We started from a helical minibinder of 76 residues, modelled against a DUF302 domain-containing protein from Rhodobacterales.

The target sequence: MRILMALVTGVFLAGTAMAGDNGIIRKESAQGVDETMDALQSALEGAGLTIFARVDHGAGAEGVGEDIGASQLLIFGNPKLGTQAMLDDRSAGLFLPMKVAVFEDETGKTMIAYEDPAAMLGQLGGVAEDAAYIQTMTGALGTFTDGAAQ

The starting binder: QKEKEFKANRGYSIYKKNKAIYENFKKSGFLDEEQLKKFKKYLDKMEKLFEKYGIDENKKDFTKEQAELFNKIMYQ

The predicted pose of the binder on its target:
């Protein structure tokens, strides 16, 4: 009860999530990259959802002699939602499954980034602008990442 | 060895975040009833282990044996 008010508002005052013109939503995490990623992954595991990959881009960069800081990508899905989009337009498979990036920016802040489902799927001719799966994905990604960011 | 200790020490912090995510998934409709039950059981298992071992925001350290059991129960 008391925990909800202080953390939600305070965490995002300086780093309010904004959808950019390019359809990418960015928000700041109060935690490091590994902790943010572990919270996201744990929730998906607890719910029994499919995690297709957890990609360590930071390790990849190190392998070619470059340092980009901590940078990871989580690829996951709920087949019930993804399948509906692909039934409506097979090209939706280019943008699915859903994915969330968590990385340290040049200033040392931990950032979360993901594609706005409306911007991502709305460019497809077979996908209705008001499709239920767009609304569900949008709400889920927004609140899922908010929960991991606190 | 290092990853196991790391998960156990972060377990309480992750559990708190996952409780919030559970409520958010419930509100958003992202999970069906079976998935919500599974997630709730997962969280309840973590909570019971934390209570058993006296783990909270102030006492985050498992013994080595406790951490091994926690990881086995949660991630086997």
């Amino acid at each position: 009860m008391r925990i909800l008010m202080a953390l939600v508002t305070g965490v995002f005052l300086a780093g309010t999530a904004m959808a950019g013109d390019n359809g990418i939503i960015r928000k700041e995490s109060a935690q490091g990259v590994d902790e943010t990623m572990d919270a996201l992954q744990s929730a998906l595991e607890g719910a029994g959802l499919t995690i297709f990959a957890r990609v360590d881009h930071g390790a990849g960069a190190e392998g070619v002699g470059e340092d980009i800081g901590a940078s990871q990508l989580l690829i996951f899905g709920n087949p019930k939602l993804g399948t509906q989009a692909m039934l409506d337009d097979r090209s939706a498979g280019l943008f699915l499954p859903m994915k969330v990036a968590v990385f340290e920016d040049e200033t040392g802040k931990t950032m979360i980034a993901y594609e706005d489902p409306a911007a991502m799927l709305g460019q497809l001719g077979g996908v209705a602008e008001d499709a239920a799966y767009i609304q569900t994905m949008t709400g889920a990604l927004g609140t899922f990442t908010d929960g991991a960011a606190q | 060895q290092k990853e196991k200790e790391f998960k156990a020490n972060r377990g309480y912090s992750i559990y708190k975040k996952n409780k919030a995510i559970y409520e958010n998934f419930k509100k958003s409709g992202f999970l069906d009833e079976e998935q919500l039950k599974k997630f709730k059981k997962y969280l309840d298992k973590m909570e019971k282990l934390f209570e058993k071992y006296g783990i909270d925001e102030n006492k985050k350290d498992f013994t080595k044996e406790q951490a091994e059991l926690f990881n086995k129960i949660m991630y086997q």

The binder's first helix ran from the target's acidic Glu35 and Asp38, past Ala39, Ser42 and Ala43, to Thr143 and Phe144. A loop then reached toward target Asn78 and Lys80, and the second helix crossed target Gly46 and Ala47. The structures and binding effects that follow, however plausible, were computed and never measured.

Our first design was Phe6Met + Phe25Tyr. The binder's Phe6 had no lasting contact, while its Phe25 rested on target Phe144. Carrying this pair, the binder was predicted to form a weaker interaction than the running best, still our starting design. No reliable pose emerged. Tyrosine may have brought a hydroxyl into a nonpolar spot, though the methionine could also have contributed.

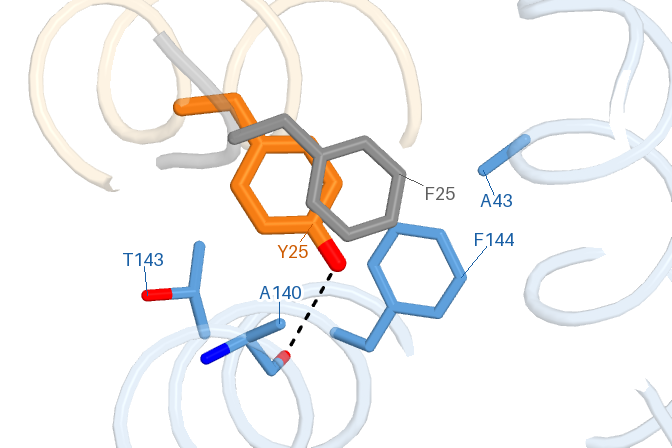
Phe25Tyr near target Thr143 and Phe144, with the old side chain gray, the new one orange and target residues blue. The close-ups each come from a single predicted structure, whose polar contacts are dashed; some don't hold up in repeat predictions, and the text doesn't count them.

Next came Ile21Lys + Asn24Gln. Ile21 lay against target Ala43, Phe144, Gly147 and Ala148, and Asn24 hydrogen-bonded to the backbone of target Thr143. Here predicted binding suffered badly, and the binder could not be placed with confidence. The likelier cause was lysine, whose charge would be costly to bury among those nonpolar neighbours.

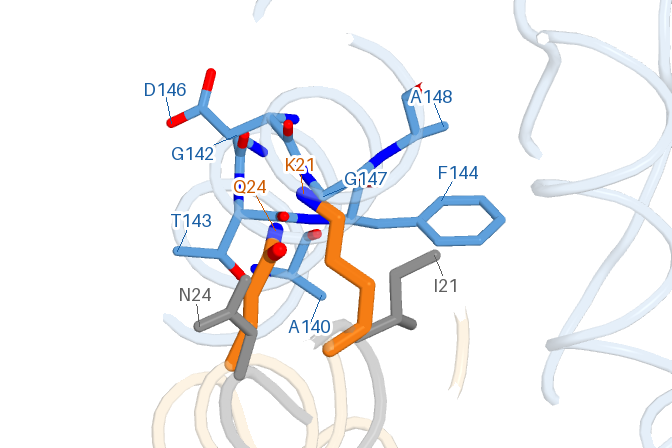
Ile21Lys + Asn24Gln, laid onto the earlier pose, near target Thr143, Phe144 and Gly147.

Phe6His + Phe25Tyr revisited the free Phe6 and the ring touching target Phe144. So edited, the binder was expected to bind far less strongly, again without a dependable pose. The shared tyrosine drew suspicion, although the larger loss suggested that position 6 mattered too.

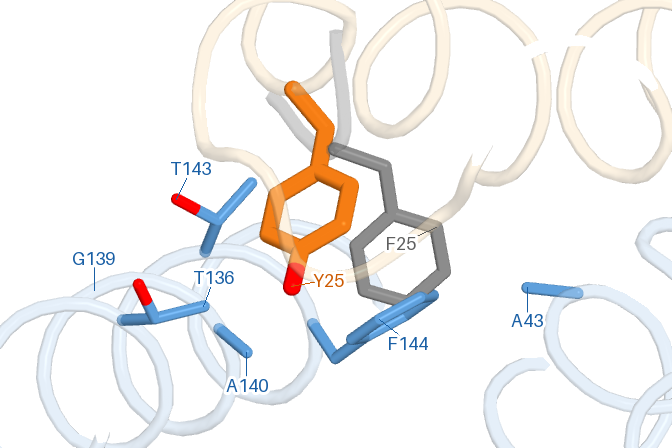
Phe25Tyr beside target Ala140, Thr143 and Phe144.

In Arg10Asn + Thr63Asp, the arginine had touched target Glu35 and formed a salt bridge with Asp38, while the threonine sat clear of the target. The modelled interaction roughly matched that of the running best, which we kept. Asn10 only grazed Glu35, and Asp63 found no partner. The salt bridge seemed dispensable, perhaps because water competes well for exposed charges.

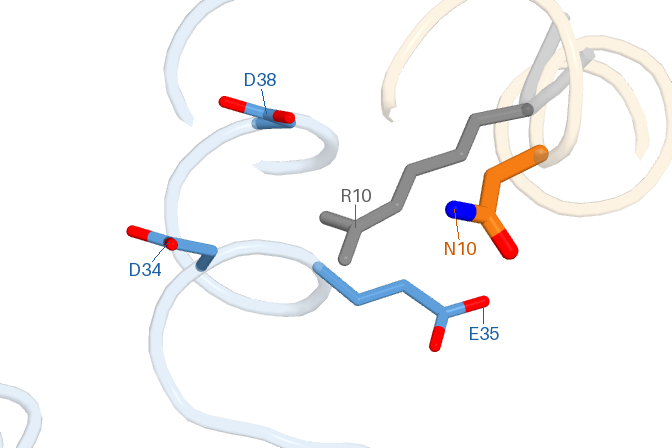
Arg10Asn near target Asp34, Glu35 and Asp38.

Ile14Glu + Lys17Pro changed the middle of the first helix. Ile14 leaned on target Asp38; Lys17 touched target Gln31, Ala39 and Ala148 and paired with Glu35. Computed binding fell sharply, leaving no trustworthy pose. Either substitution could explain it: glutamate would face a like charge, and proline tends to break a helix.

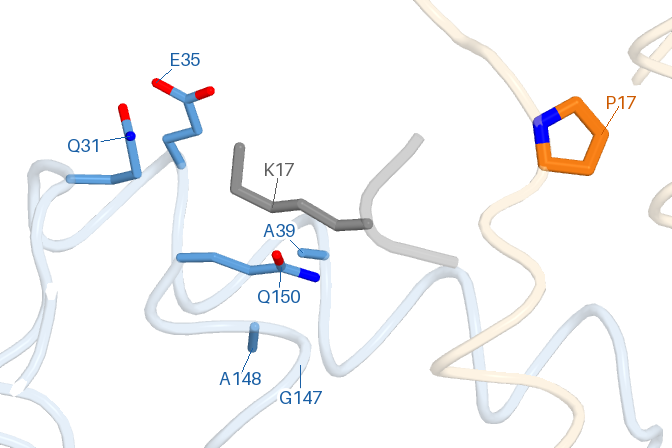
Lys17Pro, laid onto the earlier pose, near target Gln31, Glu35 and Ala39.

Then came Asn24Ala + Gln35Phe. Asn24 held its hydrogen bond to the target's Thr143 backbone, and Gln35 just brushed target Ala47, Leu49 and Asn78. With these substitutions, the binder was predicted to bind more strongly, and it became the running best.

Ala24 hardly reached Thr143, but Phe35 settled against target Leu49, Asn78, Lys80 and Leu81. Binder Phe25 added contacts with target Ala140 and Thr143, while Ile21 lost Ala43 and Ala148, and Phe30 traded Leu49 for Gly139. The new ring plausibly covered an underused patch, and alanine suits a helix, so either could have helped.

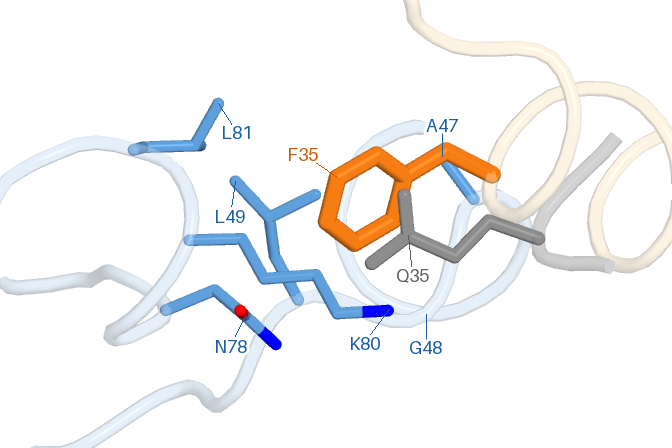
Gln35Phe beside target Leu49, Asn78, Lys80 and Leu81.

On that background we tried Gly11Ile + Phe25Leu. Gly11 had no regular partner, and Phe25 now lay across target Ala140, Thr143 and Phe144. The resulting interaction was computed to be stronger than that of the running best, so both were carried forward.

Leu25 kept Thr143 and Phe144, Ile11 stayed off the target, and binder Tyr42 lost its hydrogen bond to target Ser42. The contacts did not explain the gain. Leucine may have fitted more comfortably, or replacing a flexible glycine may have steadied the helix.

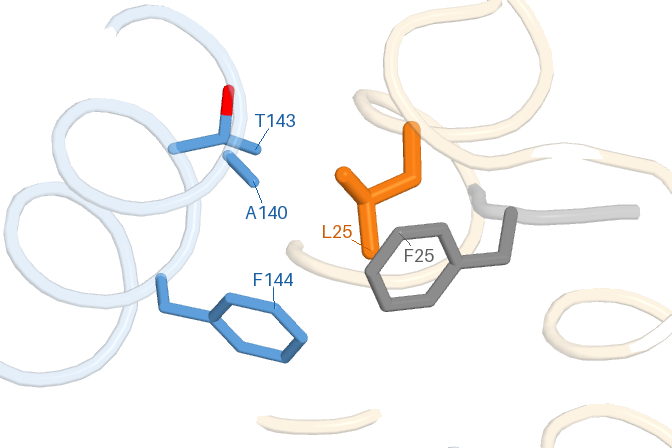
Phe25Leu against target Ala140, Thr143 and Phe144.

Leu49Phe + Lys60Pro changed two binder residues that lay away from the target. Predicted binding was essentially unaffected, and the running best stood. Neither new side chain engaged the target, and the small shifts elsewhere, including a restored hydrogen bond from Tyr42, apparently made little net difference.

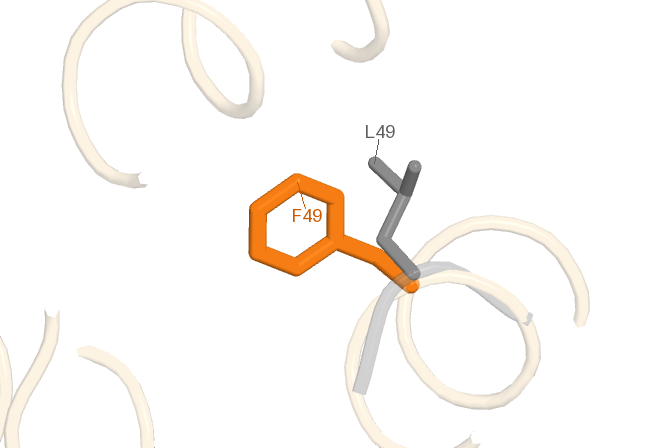
The binder's Leu49Phe, with no target residue close enough to draw.

We moved to Asn18Asp + Phe39Glu. Asn18 touched target Ser42 and Ala43 and hydrogen-bonded to the backbone of Ala39 and Ala43. Phe39 covered target Ala43, Gly46 and Ala47, with a backbone hydrogen bond to Gly46. This version was expected to bind far less strongly, and no convincing pose was found. Aspartate lacks asparagine's side-chain hydrogen-bond donor, and glutamate would put a charge on a nonpolar surface; either might have been enough.

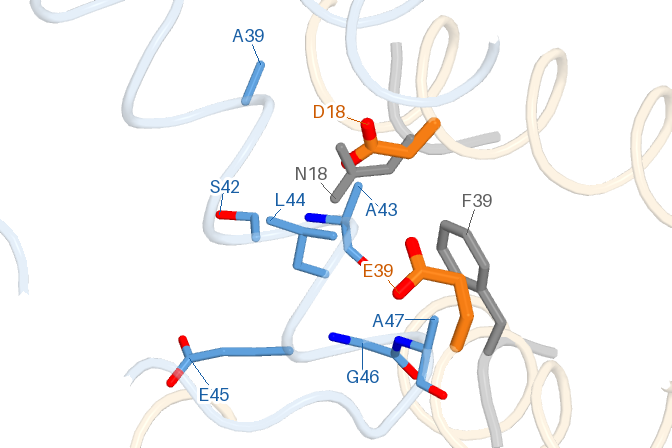
Asn18Asp + Phe39Glu, laid onto the earlier pose, near target Ala39, Ser42, Ala43 and Gly46.

Asn18Phe + Met74Leu replaced the same hydrogen-bonding asparagine, along with a methionine that skimmed target Ser42 and Glu45. The predicted interaction was much weaker than that of the running best, and its geometry was uncertain. A phenyl ring could not supply those hydrogen bonds and was probably too bulky so close to the target's helix.

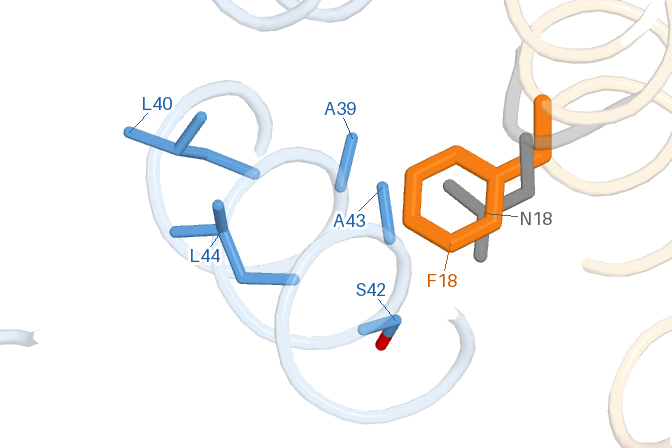
Asn18Phe, laid onto the earlier pose, near target Ala39, Ser42 and Ala43.

In Ile21Leu + Phe30His, the isoleucine had touched target Phe144 and Gly147, and the phenylalanine target Gly139 and Ala140. Modelled binding suffered heavily. Leu21 shifted to Thr143 and Phe144, and His30 kept only Gly139. Binder Asn18 lost its backbone hydrogen bonds, despite new contacts from Arg10, Tyr42 and Tyr75. A differently branched side chain, a more polar ring, or both may have changed how the helix was seated.

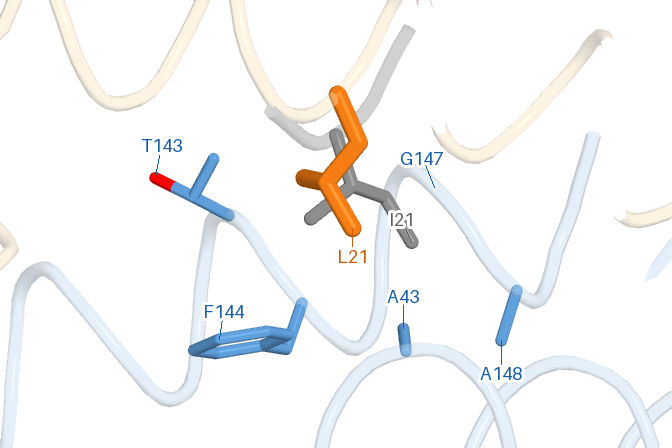
Ile21Leu near target Thr143, Phe144 and Gly147.

Next was Leu31Lys + Phe39Glu. Binder Leu31 by now had no persistent contact, while Phe39 still covered target Ala43, Gly46 and Ala47. Edited this way, the binder was predicted to hold far less strongly, with no credible placement. Glutamate at 39 had now accompanied two large losses, pointing to a poorly tolerated charge without clearing the lysine.

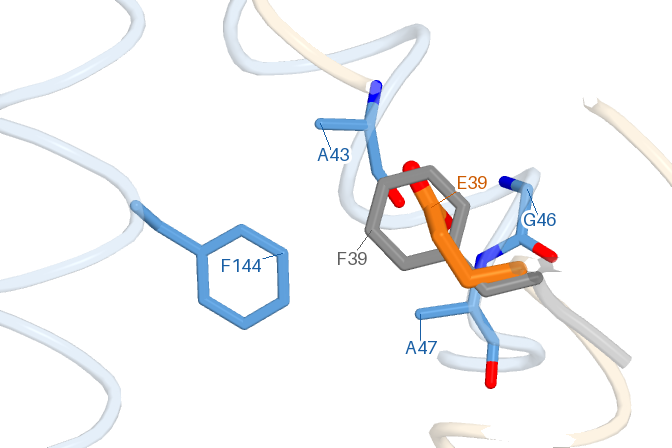
Phe39Glu, laid onto the earlier pose, near target Ala43, Gly46 and Ala47.

Phe6Leu + Leu25Tyr altered the unengaged Phe6 and the leucine resting on target Thr143 and Phe144. The computed interaction was far weaker than that of the running best. Tyr25 reached the same residues, and Leu6 stayed free. Binder Asp32 gained a salt bridge to target Lys80 and Phe39 reached Phe144, but Asn18 lost its bond to the Ala43 backbone.

Those contacts explained little. Tyrosine again looked ill-suited, yet it had always come with a substitution of Phe6, which might have been supporting the binder's own fold.

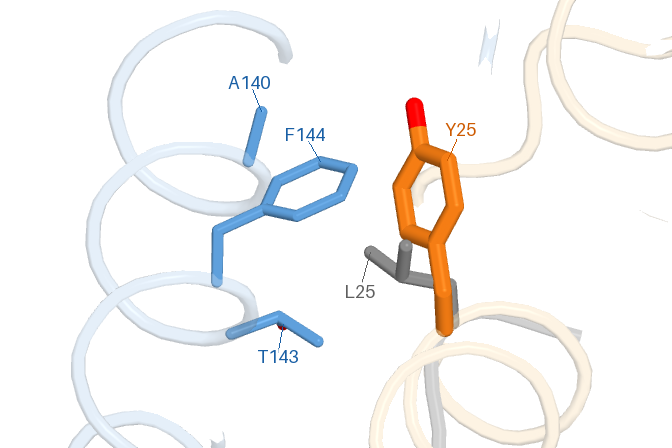
Leu25Tyr, with the old binder laid onto the new pose, near target Ala140, Thr143 and Phe144.

Phe35Tyr + Tyr75Phe added a hydroxyl to one ring and removed it from another. Phe35 lay on target Leu49 and Asn78, and Tyr75 on target Asp38. Predicted binding improved, giving us a new running best.

Tyr35 kept those contacts, added Gly48 and hydrogen-bonded to Asn78, while Phe75 spread across Asp38, Gln41 and Ser42. Binder Asp32 paired with target Lys80, and Asn18 gave up its bond to Ala43. One ring seemed to have found a polar partner and the other a broader seat, though their contributions could not be separated.

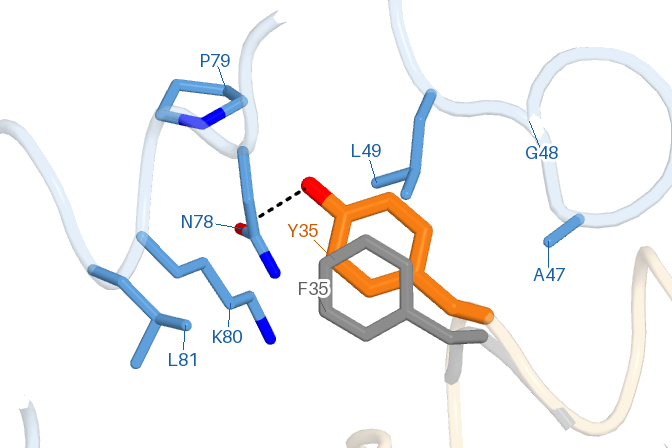
Phe35Tyr beside target Gly48, Leu49 and Asn78.

From there we tried Leu25Ile + Phe75Tyr, changing the leucine on target Thr143 and Phe144 and the ring on target Asp38, Gln41 and Ser42. This binder was expected to bind much less strongly. Ile25 touched Ala140 and Thr143 but lost Phe144, which binder Phe39 now reached. Tyr75 hydrogen-bonded to Asp38 but left Gln41 and Ser42. The new hydrogen bond apparently did not offset the altered packing, and isoleucine's branch near the backbone may have fitted poorly.

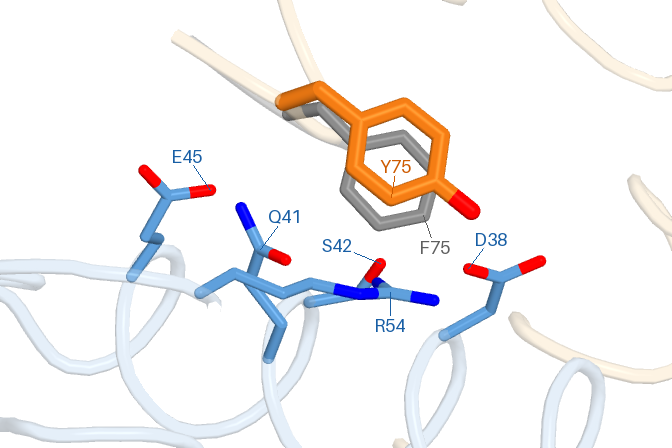
Phe75Tyr near target Asp38, Gln41 and Ser42.

In Arg10His + Phe39Arg, the original arginine now formed salt bridges with target Glu35 and Asp38, and Phe39 lay over target Ala43, Gly46 and Ala47. The modelled interaction was far weaker than that of the running best, and no pose could be trusted. Since position 10 had tolerated asparagine, the charge at 39 was the stronger suspect.

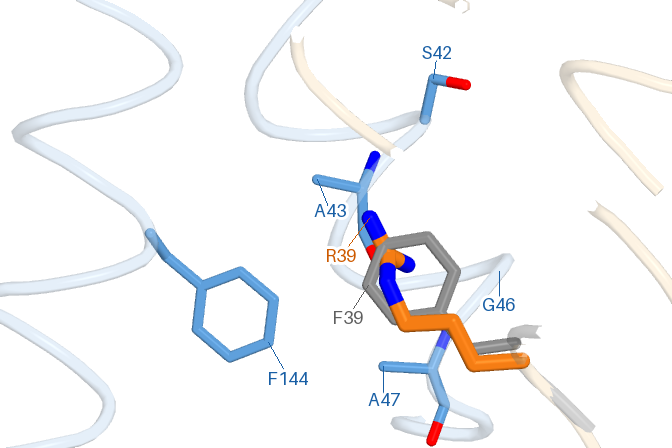
Phe39Arg near target Ala43, Gly46 and Ala47.

Asp32Glu + Phe39Lys lengthened the acid paired with target Lys80 and replaced that same ring over Ala43, Gly46 and Ala47. Predicted binding dropped steeply, with the binder's position unresolved. Glutamate preserved the charge at 32, so lysine was the likelier problem. Charges of both signs had now fared badly at 39, suggesting a need for nonpolar cover.

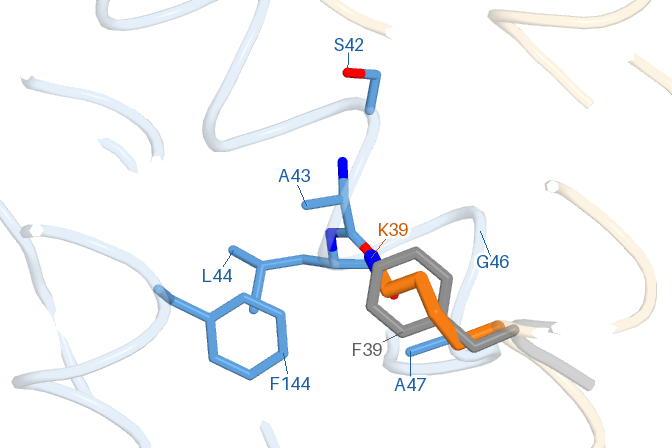
Phe39Lys, laid onto the earlier pose, near target Ala43, Gly46 and Ala47.

Arg10Val + Asn18Phe removed the salt bridges to target Glu35 and Asp38, and the amide that hydrogen-bonded to target Ser42 and the Ala39 backbone. With this pair, the binder was predicted to bind far less strongly, and it had no well-defined pose. Phenylalanine at 18 had now fared badly with two different partners, consistent with a tight, polar site.

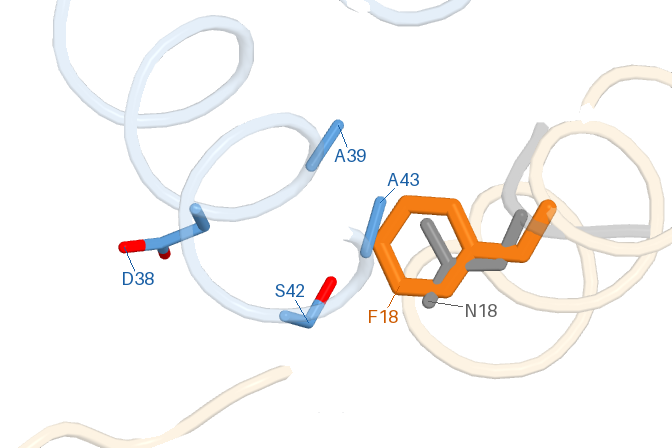
Asn18Phe, laid onto the earlier pose, near target Ala39, Ser42 and Ala43.

The best design overall was therefore the one made by Phe35Tyr + Tyr75Phe. Relative to the start it carried Gly11Ile + Asn24Ala + Phe25Leu + Gln35Tyr + Tyr75Phe, and it was predicted to bind far better, through a confidently modelled interface.

Its sequence: QKEKEFKANRIYSIYKKNKAIYEALKKSGFLDEEYLKKFKKYLDKMEKLFEKYGIDENKKDFTKEQAELFNKIMFQ

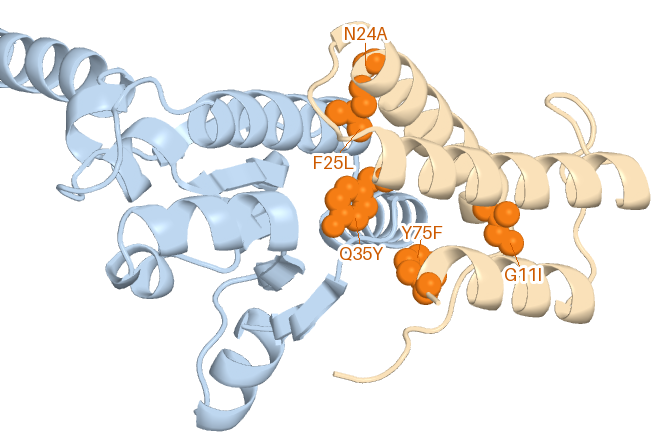
The whole final complex, with the target pale blue, the binder pale orange and side chains that differ from the start as orange spheres.

So what did this target want? With substitutions always made in pairs, each assignment remained an inference, but the predictions favored nonpolar side chains of the right shape over its helices. On the binder, that meant Ile21 and Leu25 against target Phe144, Phe30 over Gly139 and Ala140, and Phe39 over Ala43, Gly46 and Ala47. They also favored a small amide at binder position 18, bonding to target Ser42 and the Ala39 backbone, a tyrosine at 35 to meet target Leu49 and Asn78, and a phenylalanine at 75 beside target Asp38, Gln41 and Ser42.

Around that core, binder Asp32 and Glu34 paired with target Lys80, and Arg10 with target Glu35 and Asp38, although the arginine appeared replaceable. The predictions argued against charge at binder positions 21 and 39, an acid or a bulky ring at 18, and a glutamate facing target Asp38 together with a proline in the first helix. Tyrosine or isoleucine at 25, and leucine at 21 paired with histidine at 30, were also disfavored, suggesting that shape mattered here as well as hydrophobicity.